Interviewer: The target is a nucleotidyltransferase from Sinirhodobacter, possibly just one domain of it. The site puts exposed greasy side chains beside a mix of acidic and basic ones. How does a minibinder cover the first while accommodating the second?

The target sequence: MGDVPEKPSQALMQGRHVIRQLVAQHRASNPRVFGSVLRREDGEDSDLDILVDPMPQTTLFDLGGLQEALEEALDVRVDVRTPRDLPERVRYRVLSEAVPV

The starting binder: MSRERRKEIKEKIKEALEIYIENGIDKESLIEILQAILDLLEDAAEEDDDPRLKKDIRLLKFFIRFIKNMEFVDEEELKQVAKEIEDFLDKLD

A model of the two together, with the target as the first chain:
């Protein structure tokens, strides 16, 4: 067990493989990060913003479960979004700037 | 509130979910039902430091946020979510 990350960017750096594994286990794909982590503006209270693509059969319980599993594994606040769950005002910007995990 | 009153409120919420599953088509009504469940769990969490309650509260907040942000929602998708919420509510003691 490694050091507990103090902020989302550290959690991302330490947990890329765990993120990919949990995303697949919850019937989703294409994990990407966006938000303050990309700009290195994250602090200890920031969320790790992760964007995923659901499969046709993916339920809200799968996505909510993924968020909980990521928080448990990474020990930081995680905000799981899908393109459909992004606010309309920022949807195109987030989709264009998000970077693969 | 008392445990007995929470059981009464839970039964009323379940009745609302059953009506929604049969007749509901709008996301606003489902959000109201989800908010009622969230209020019930948050009240219980004031008296019980149960990690399962905290997890359930976060899950409900995720559902409410997700549904609020959806621009277009399929009626069948909402009914499926409502059925899943009913199953979740039945597992709560």
């Amino acid at each position: 067990m490694g050091d507990v990350p103090e902020k989302p960017s550290q959690a991302l750096m330490q947990g890329r493989h765990v993120i990919r594994q949990l995303v697949a286990q919850h019937r989703a794909s294409n994990p990407r990060v966006f938000g303050s982590v990309l700009r290195r503006e994250d602090g200890e209270d920031s969320d790790l913003d992760i964007l995923v693509d659901p499969m046709p059969q993916t339920t809200l319980f799968d996505l909510g479960g993924l968020q909980e599993a990521l928080e448990e594994a990474l020990d930081v606040r995680v905000d799981v979004r899908t393109p459909r769950d992004l606010p309309e005002r920022v949807r195109y910007r987030v989709l264009s700037e998000a970077v693969p995990v | 509130m008392s445990r007995e009153r929470r059981k009464e409120i839970k039964e009323k919420i379940k009745e609302a979910l059953e009506i929604y599953i049969e007749n509901g088509i709008d996301k606003e009504s489902l959000i109201e039902i989800l908010q009622a469940i969230l209020d019930l769990l948050e009240d219980a969490a004031e008296e019980d430091d149960d990690p399962r309650l905290k997890k359930d509260i976060r899950l409900l907040k995720f559902f409410i946020r997700f549904i609020k942000n959806m621009e277009f929602v399929d009626e069948e998708e909402l009914k499926q979510v409502a059925k899943e919420i009913e199953d979740f509510l039945d597992k709560l003691d």

Designer: It starts with its third helix lying across the target's Leu60, Phe61, Leu63 and Gly64, and its fourth helix alongside. Charged target residues, including Glu68, Asp79, Arg81, Arg84 and Asp85, border that patch. Every structure and binding effect here is computed by a model, and none is measured. Each step mutates the current lead and is compared with it.

Interviewer: What does Phe62Ala do, in the binder's third helix?

Designer: Predicted affinity falls. The ring lies against the target's Leu63, Gly64, Gln67 and Val80. With alanine the pose shifts, and the residue instead touches Glu68 and forms a backbone hydrogen bond to Gln67. A methyl group probably cannot fill the ring's space, so the starting design stays the lead.

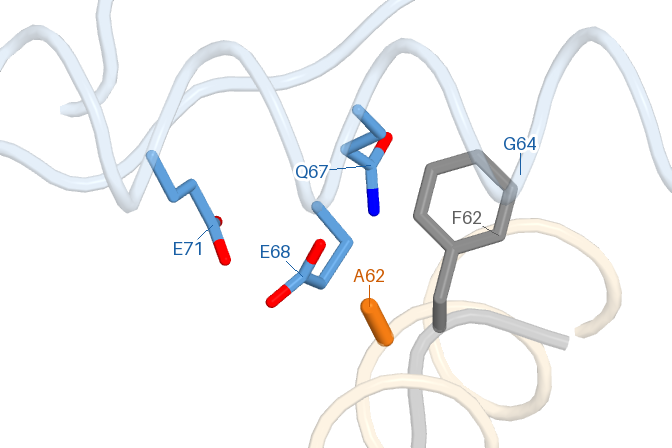
Phe62Ala near target Gly64, Gln67 and Glu68, with the old binder laid onto the new pose, the old side chain gray, the new one orange and target residues blue. Dashes in these pictures mark polar contacts in a single prediction; the text goes by what most predictions agree on, which may be fewer bonds.

Interviewer: And Phe62His?

Designer: Predicted binding is reduced, and the model finds no reliable pose, so the new contacts are unknown. Histidine keeps a ring but is smaller and more polar. Together with alanine, it suggests that this spot needs both bulk and hydrophobicity.

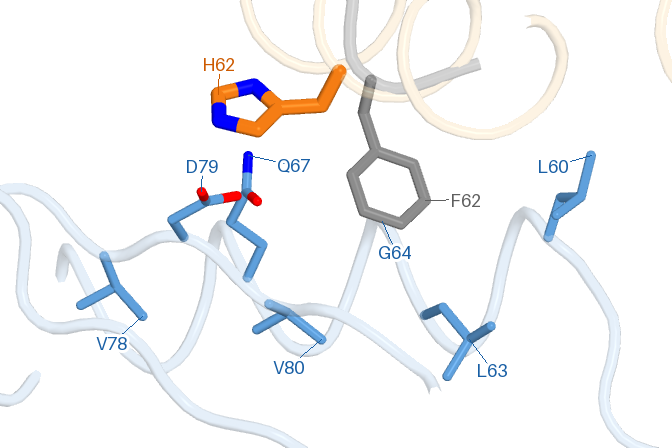
Phe62His laid onto the earlier design's pose, near target Leu63, Gly64, Gln67 and Val80.

Interviewer: What about Arg58Lys, on the same helix?

Designer: Predicted binding is essentially unchanged. Arginine forms salt bridges with the target's Glu68 and Glu71, while lysine keeps only the Glu68 pairing. That may be enough at this position. With no clear gain, the lead keeps arginine.

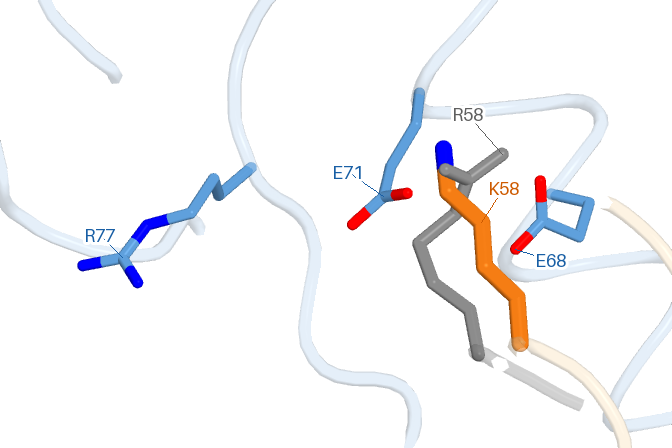
Arg58Lys with target Glu68, Glu71 and Arg77.

Interviewer: How does Leu60Ala fare, in the binder's third helix?

Designer: Predicted affinity rises, and this becomes the current lead. Neither side chain makes steady contact with the target. Elsewhere, the binder's Glu71 replaces its Phe72 in a backbone hydrogen bond to target Arg84, and some fourth-helix contacts disappear. The effect may be indirect, and the contacts don't explain it.

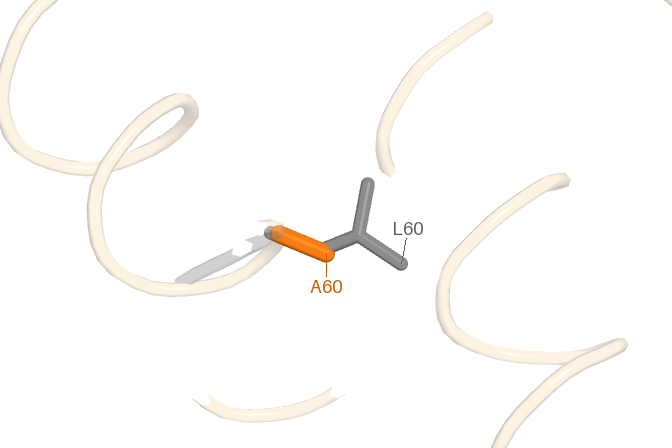
Leu60Ala in the binder, with no target residue close enough to be drawn.

Interviewer: What comes of Glu77Gln+Lys91Val, both in the fourth helix?

Designer: The pair is predicted to destabilize the complex, so it is dropped. Glu77 forms a salt bridge with target Arg84, which neutral glutamine only grazes, and the binder's Glu71 loses its backbone bond to that arginine. Valine makes fuller contact with target Phe61 than lysine does. The lost charge is a plausible cause, but this step cannot separate the two mutations.

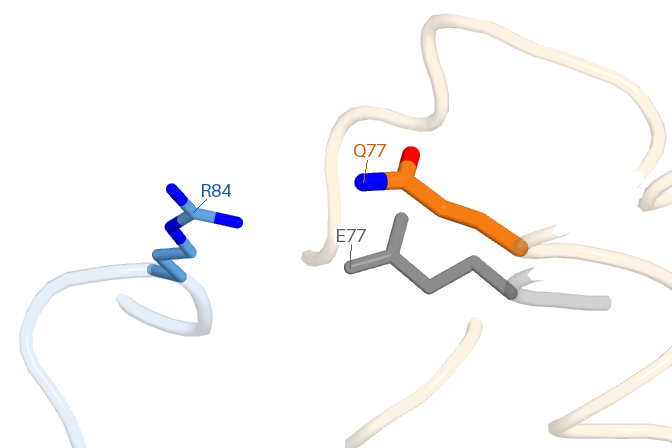
Glu77Gln with target Arg84.

Interviewer: Back in the third helix, what does Phe66Arg do?

Designer: Predicted affinity falls sharply, and no trustworthy pose emerges. Phenylalanine rests against the target's Leu60, Leu63 and Asp85. Arginine could in principle pair with the aspartate, but placing a charge beside those leucines is probably costly.

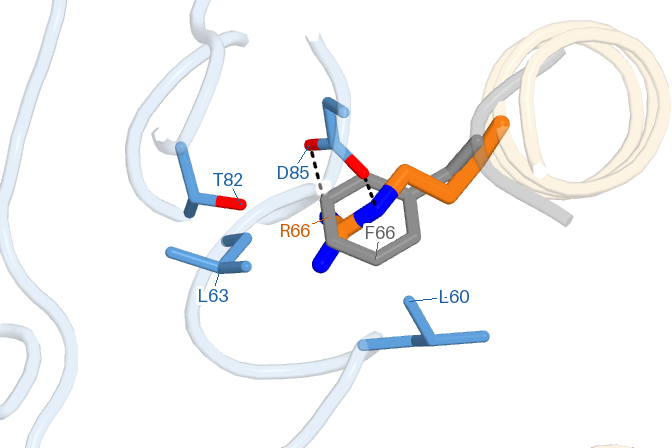
Phe66Arg with target Leu60, Leu63, Thr82 and Asp85.

Interviewer: And Phe66Leu?

Designer: The predicted effect is negative. Leucine still touches the target's Leu60 and Asp85 but no longer reaches Leu63. Hydrophobicity alone seems insufficient, and the breadth of a ring probably matters. The lead keeps phenylalanine.

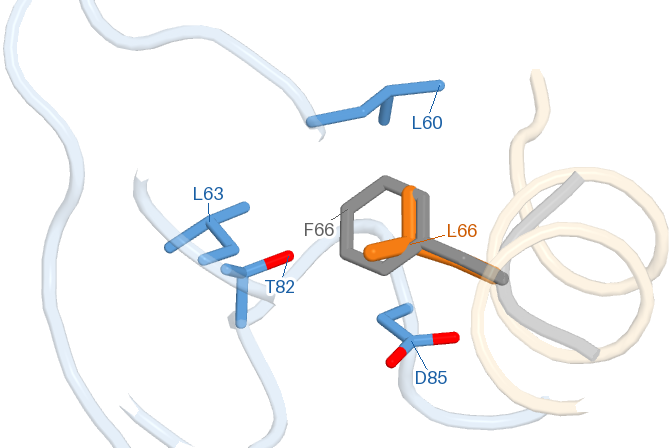
Phe66Leu with target Leu60, Leu63, Thr82 and Asp85.

Interviewer: What happens with Phe88Tyr, in the fourth helix?

Designer: Predicted binding is reduced. Phenylalanine meets the target's Phe61, whereas tyrosine holds no steady contact. The binder's Val81 and Glu84 gain some packing, but its Glu71 and Glu84 lose hydrogen bonds. The added hydroxyl may fit poorly in these nonpolar surroundings, and it is not kept.

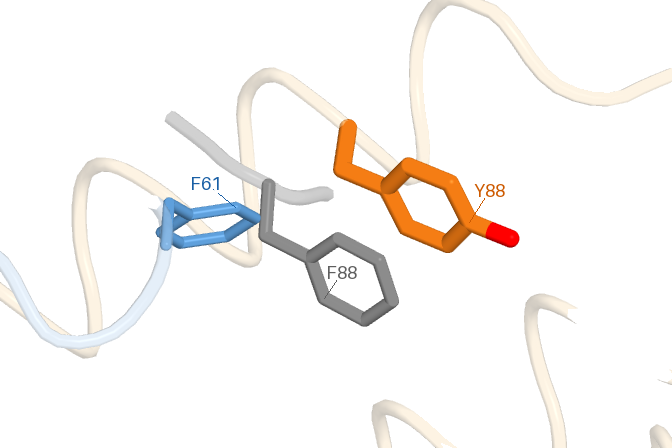
Phe88Tyr with target Phe61.

Interviewer: How about Phe63Ala+Phe66Trp, in the third helix?

Designer: Predicted affinity rises substantially, making this the current lead. Alanine still touches the target's Leu60 and Phe61, as phenylalanine does. Tryptophan lies against Leu60 and Asp85 and adds a hydrogen bond to Thr82, which its ring NH permits. The binder's Phe62, Met70 and Ile85 also gain contact with target Leu60, Arg84 and Phe61, respectively.

Shrinking one side chain may make room for the larger one nearby and let the helix settle. Neither mutation appears alone, though, so the credit belongs to the pair.

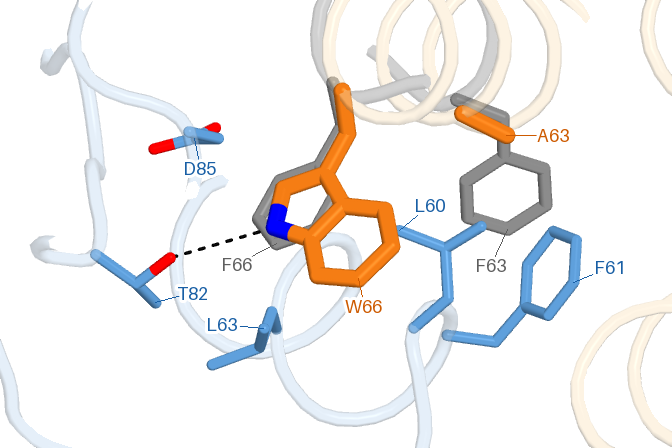
Phe63Ala+Phe66Trp with target Leu60, Phe61, Leu63, Thr82 and Asp85.

Interviewer: What does Leu34His+Ala63Leu do, across the second and third helices?

Designer: It is predicted to destabilize the complex strongly, and the lead stands. The binder's Leu34 only brushes target Phe61, and histidine has no lasting contact. Leucine at 63 touches the same residues as alanine, but the binder's Phe62 and Ile67 lose target Leu60, and Met70 loses Arg84. Extra bulk may push the helix away, or histidine may disturb the binder's own packing. Either could contribute.

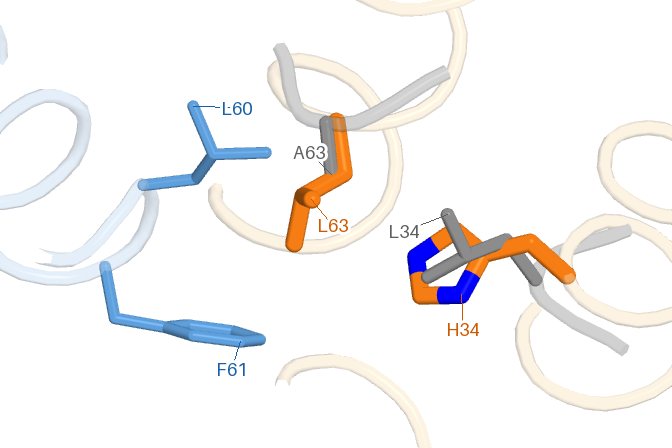
Leu34His+Ala63Leu with target Leu60 and Phe61.

Interviewer: And Glu77Tyr, in the fourth helix?

Designer: Predicted binding is greatly reduced. Tyrosine lies against target Arg84, but the salt bridge is gone. The binder's Met70 also loses that arginine, and Arg65 loses its hydrogen bond to the backbone of target Val80. A ring appears to be a poor substitute for the negative charge, so glutamate stays.

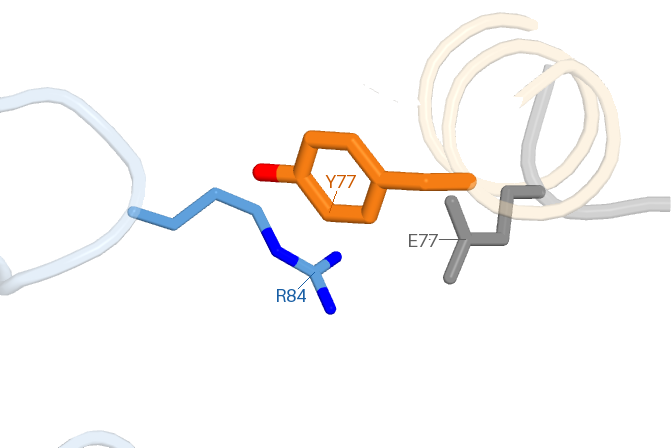
Glu77Tyr with target Arg84.

Interviewer: What about Asn69Asp, at the end of the third helix?

Designer: It is predicted to stabilize the complex and becomes the current lead. Aspartate keeps asparagine's contact with target Asp85 and adds a salt bridge to Arg81. The binder's Glu71 also gains a salt bridge with Arg91 and a backbone-to-backbone hydrogen bond with Arg84. The shape hardly changes, so charge is the likely reason. Target Arg81 sits near the binder's Arg65, and an acid may ease that repulsion.

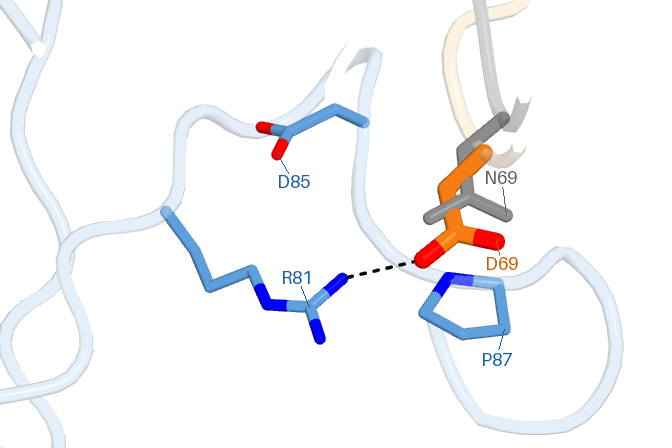
Asn69Asp with target Arg81, Asp85 and Pro87.

Interviewer: How does Phe72Gly fare, in the loop after that helix?

Designer: Predicted affinity falls. Phenylalanine has only a glancing contact with target Arg84, and glycine forms a backbone hydrogen bond to it. However, the binder's Arg65 loses its contacts with target Val80 and Arg81, and Asp69 comes away from Asp85. Glycine may loosen the loop and unsettle the neighboring helix. The lead is retained.

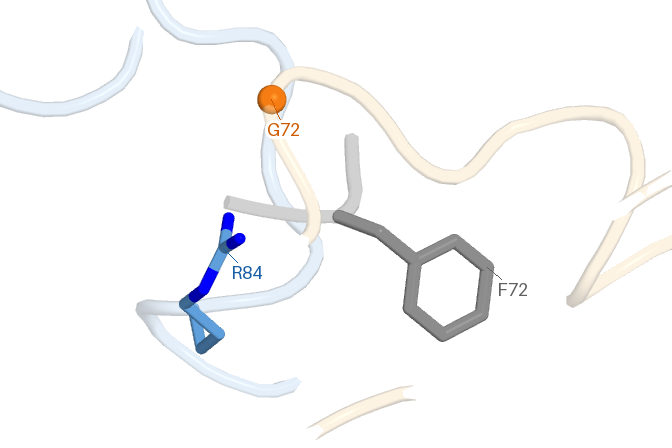
Phe72Gly near target Arg84, with the old binder laid onto the new pose.

Interviewer: What does Ile85Gly do, in the fourth helix?

Designer: The predicted effect is strongly negative. Isoleucine sits against target Phe61, which glycine scarcely reaches. The binder's Ile67 also loses target Leu60, and its Glu71 loses its backbone bonds to Arg84. Glycine removes nonpolar surface and tends to weaken helices, which could explain why the losses spread.

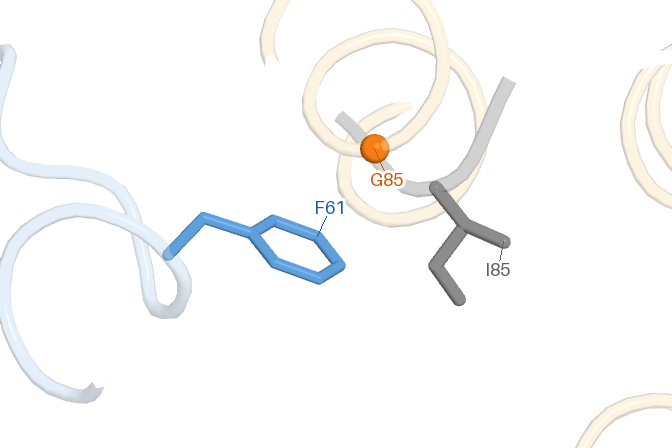
Ile85Gly with target Phe61.

Interviewer: And Ile85Leu?

Designer: Predicted binding is reduced, though less than with glycine. Leucine still meets target Phe61, so the contacts don't account for the drop. Isoleucine's branching may simply fit better, and it stays.

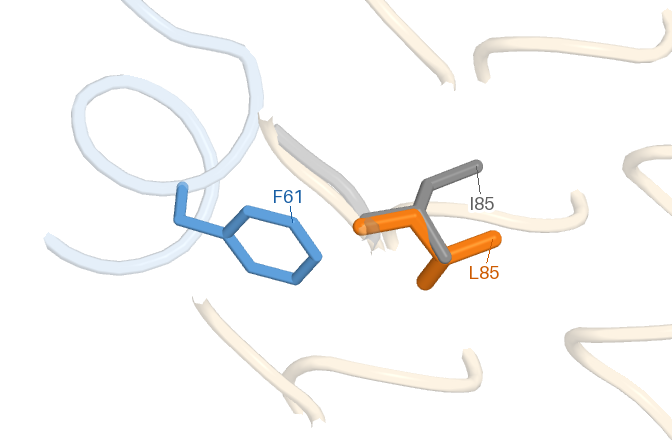
Ile85Leu with target Phe61.

Interviewer: What is the result of Glu77His?

Designer: Predicted affinity falls. Histidine has no steady target contact, so the salt bridge to Arg84 disappears, and a new contact between the binder's Met70 and target Asp85 does not make up for it. Glutamine, tyrosine and histidine all lack the negative charge, which is the simplest shared explanation, although glutamine comes with a second mutation.

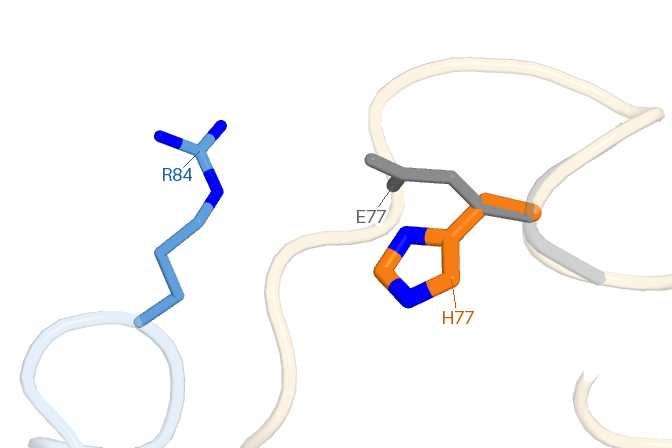
Glu77His with target Arg84.

Interviewer: Which design comes out best overall?

Designer: The one carrying Leu60Ala+Phe63Ala+Phe66Trp+Asn69Asp. Its predicted binding is greatly improved over the start, and the model is confident in its interface. In this complex, Trp66 touches the target's Leu60 and Leu63 and hydrogen-bonds to Asp85 rather than Thr82, so its exact polar partner is uncertain.

The final sequence: MSRERRKEIKEKIKEALEIYIENGIDKESLIEILQAILDLLEDAAEEDDDPRLKKDIRLAKFAIRWIKDMEFVDEEELKQVAKEIEDFLDKLD

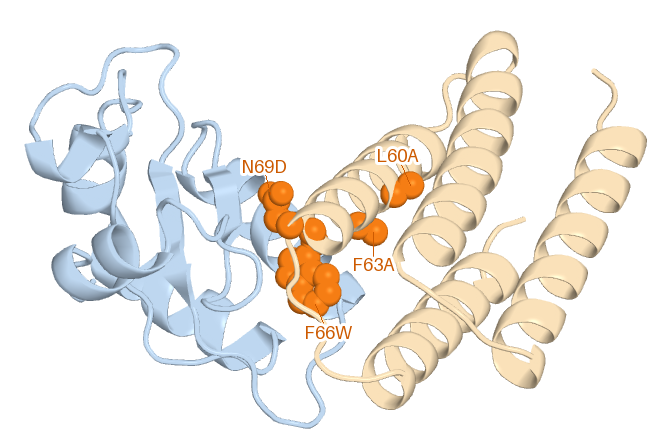
The whole final complex, with the target pale blue, the binder pale orange and the side chains that differ from the start as orange spheres.

Interviewer: So what does this target want from a binder?

Designer: The predictions favor a closely fitted nonpolar center over the target's Leu60, Phe61, Leu63 and Gly64. On the binder, that means phenylalanine at 62, tryptophan at 66 paired with alanine at 63, and Ile85 and Phe88 against target Phe61. Alanine at binder position 60 is also favored, for unclear reasons.

Around the center, they favor complementary charges: binder Asp69 for target Arg81, Glu77 for Arg84, and arginine or lysine at 58 for Glu68. The binder's Arg65 pairs with Asp79 and Asp85, and its Glu71 with Arg91, though neither position is varied here.

They argue against smaller or more polar residues at 62, leucine or arginine at 66, tyrosine at 88, and removing the acid at 77. Glycine is disfavored at 72 and 85, and at 85 even swapping isoleucine for leucine lowers predicted affinity.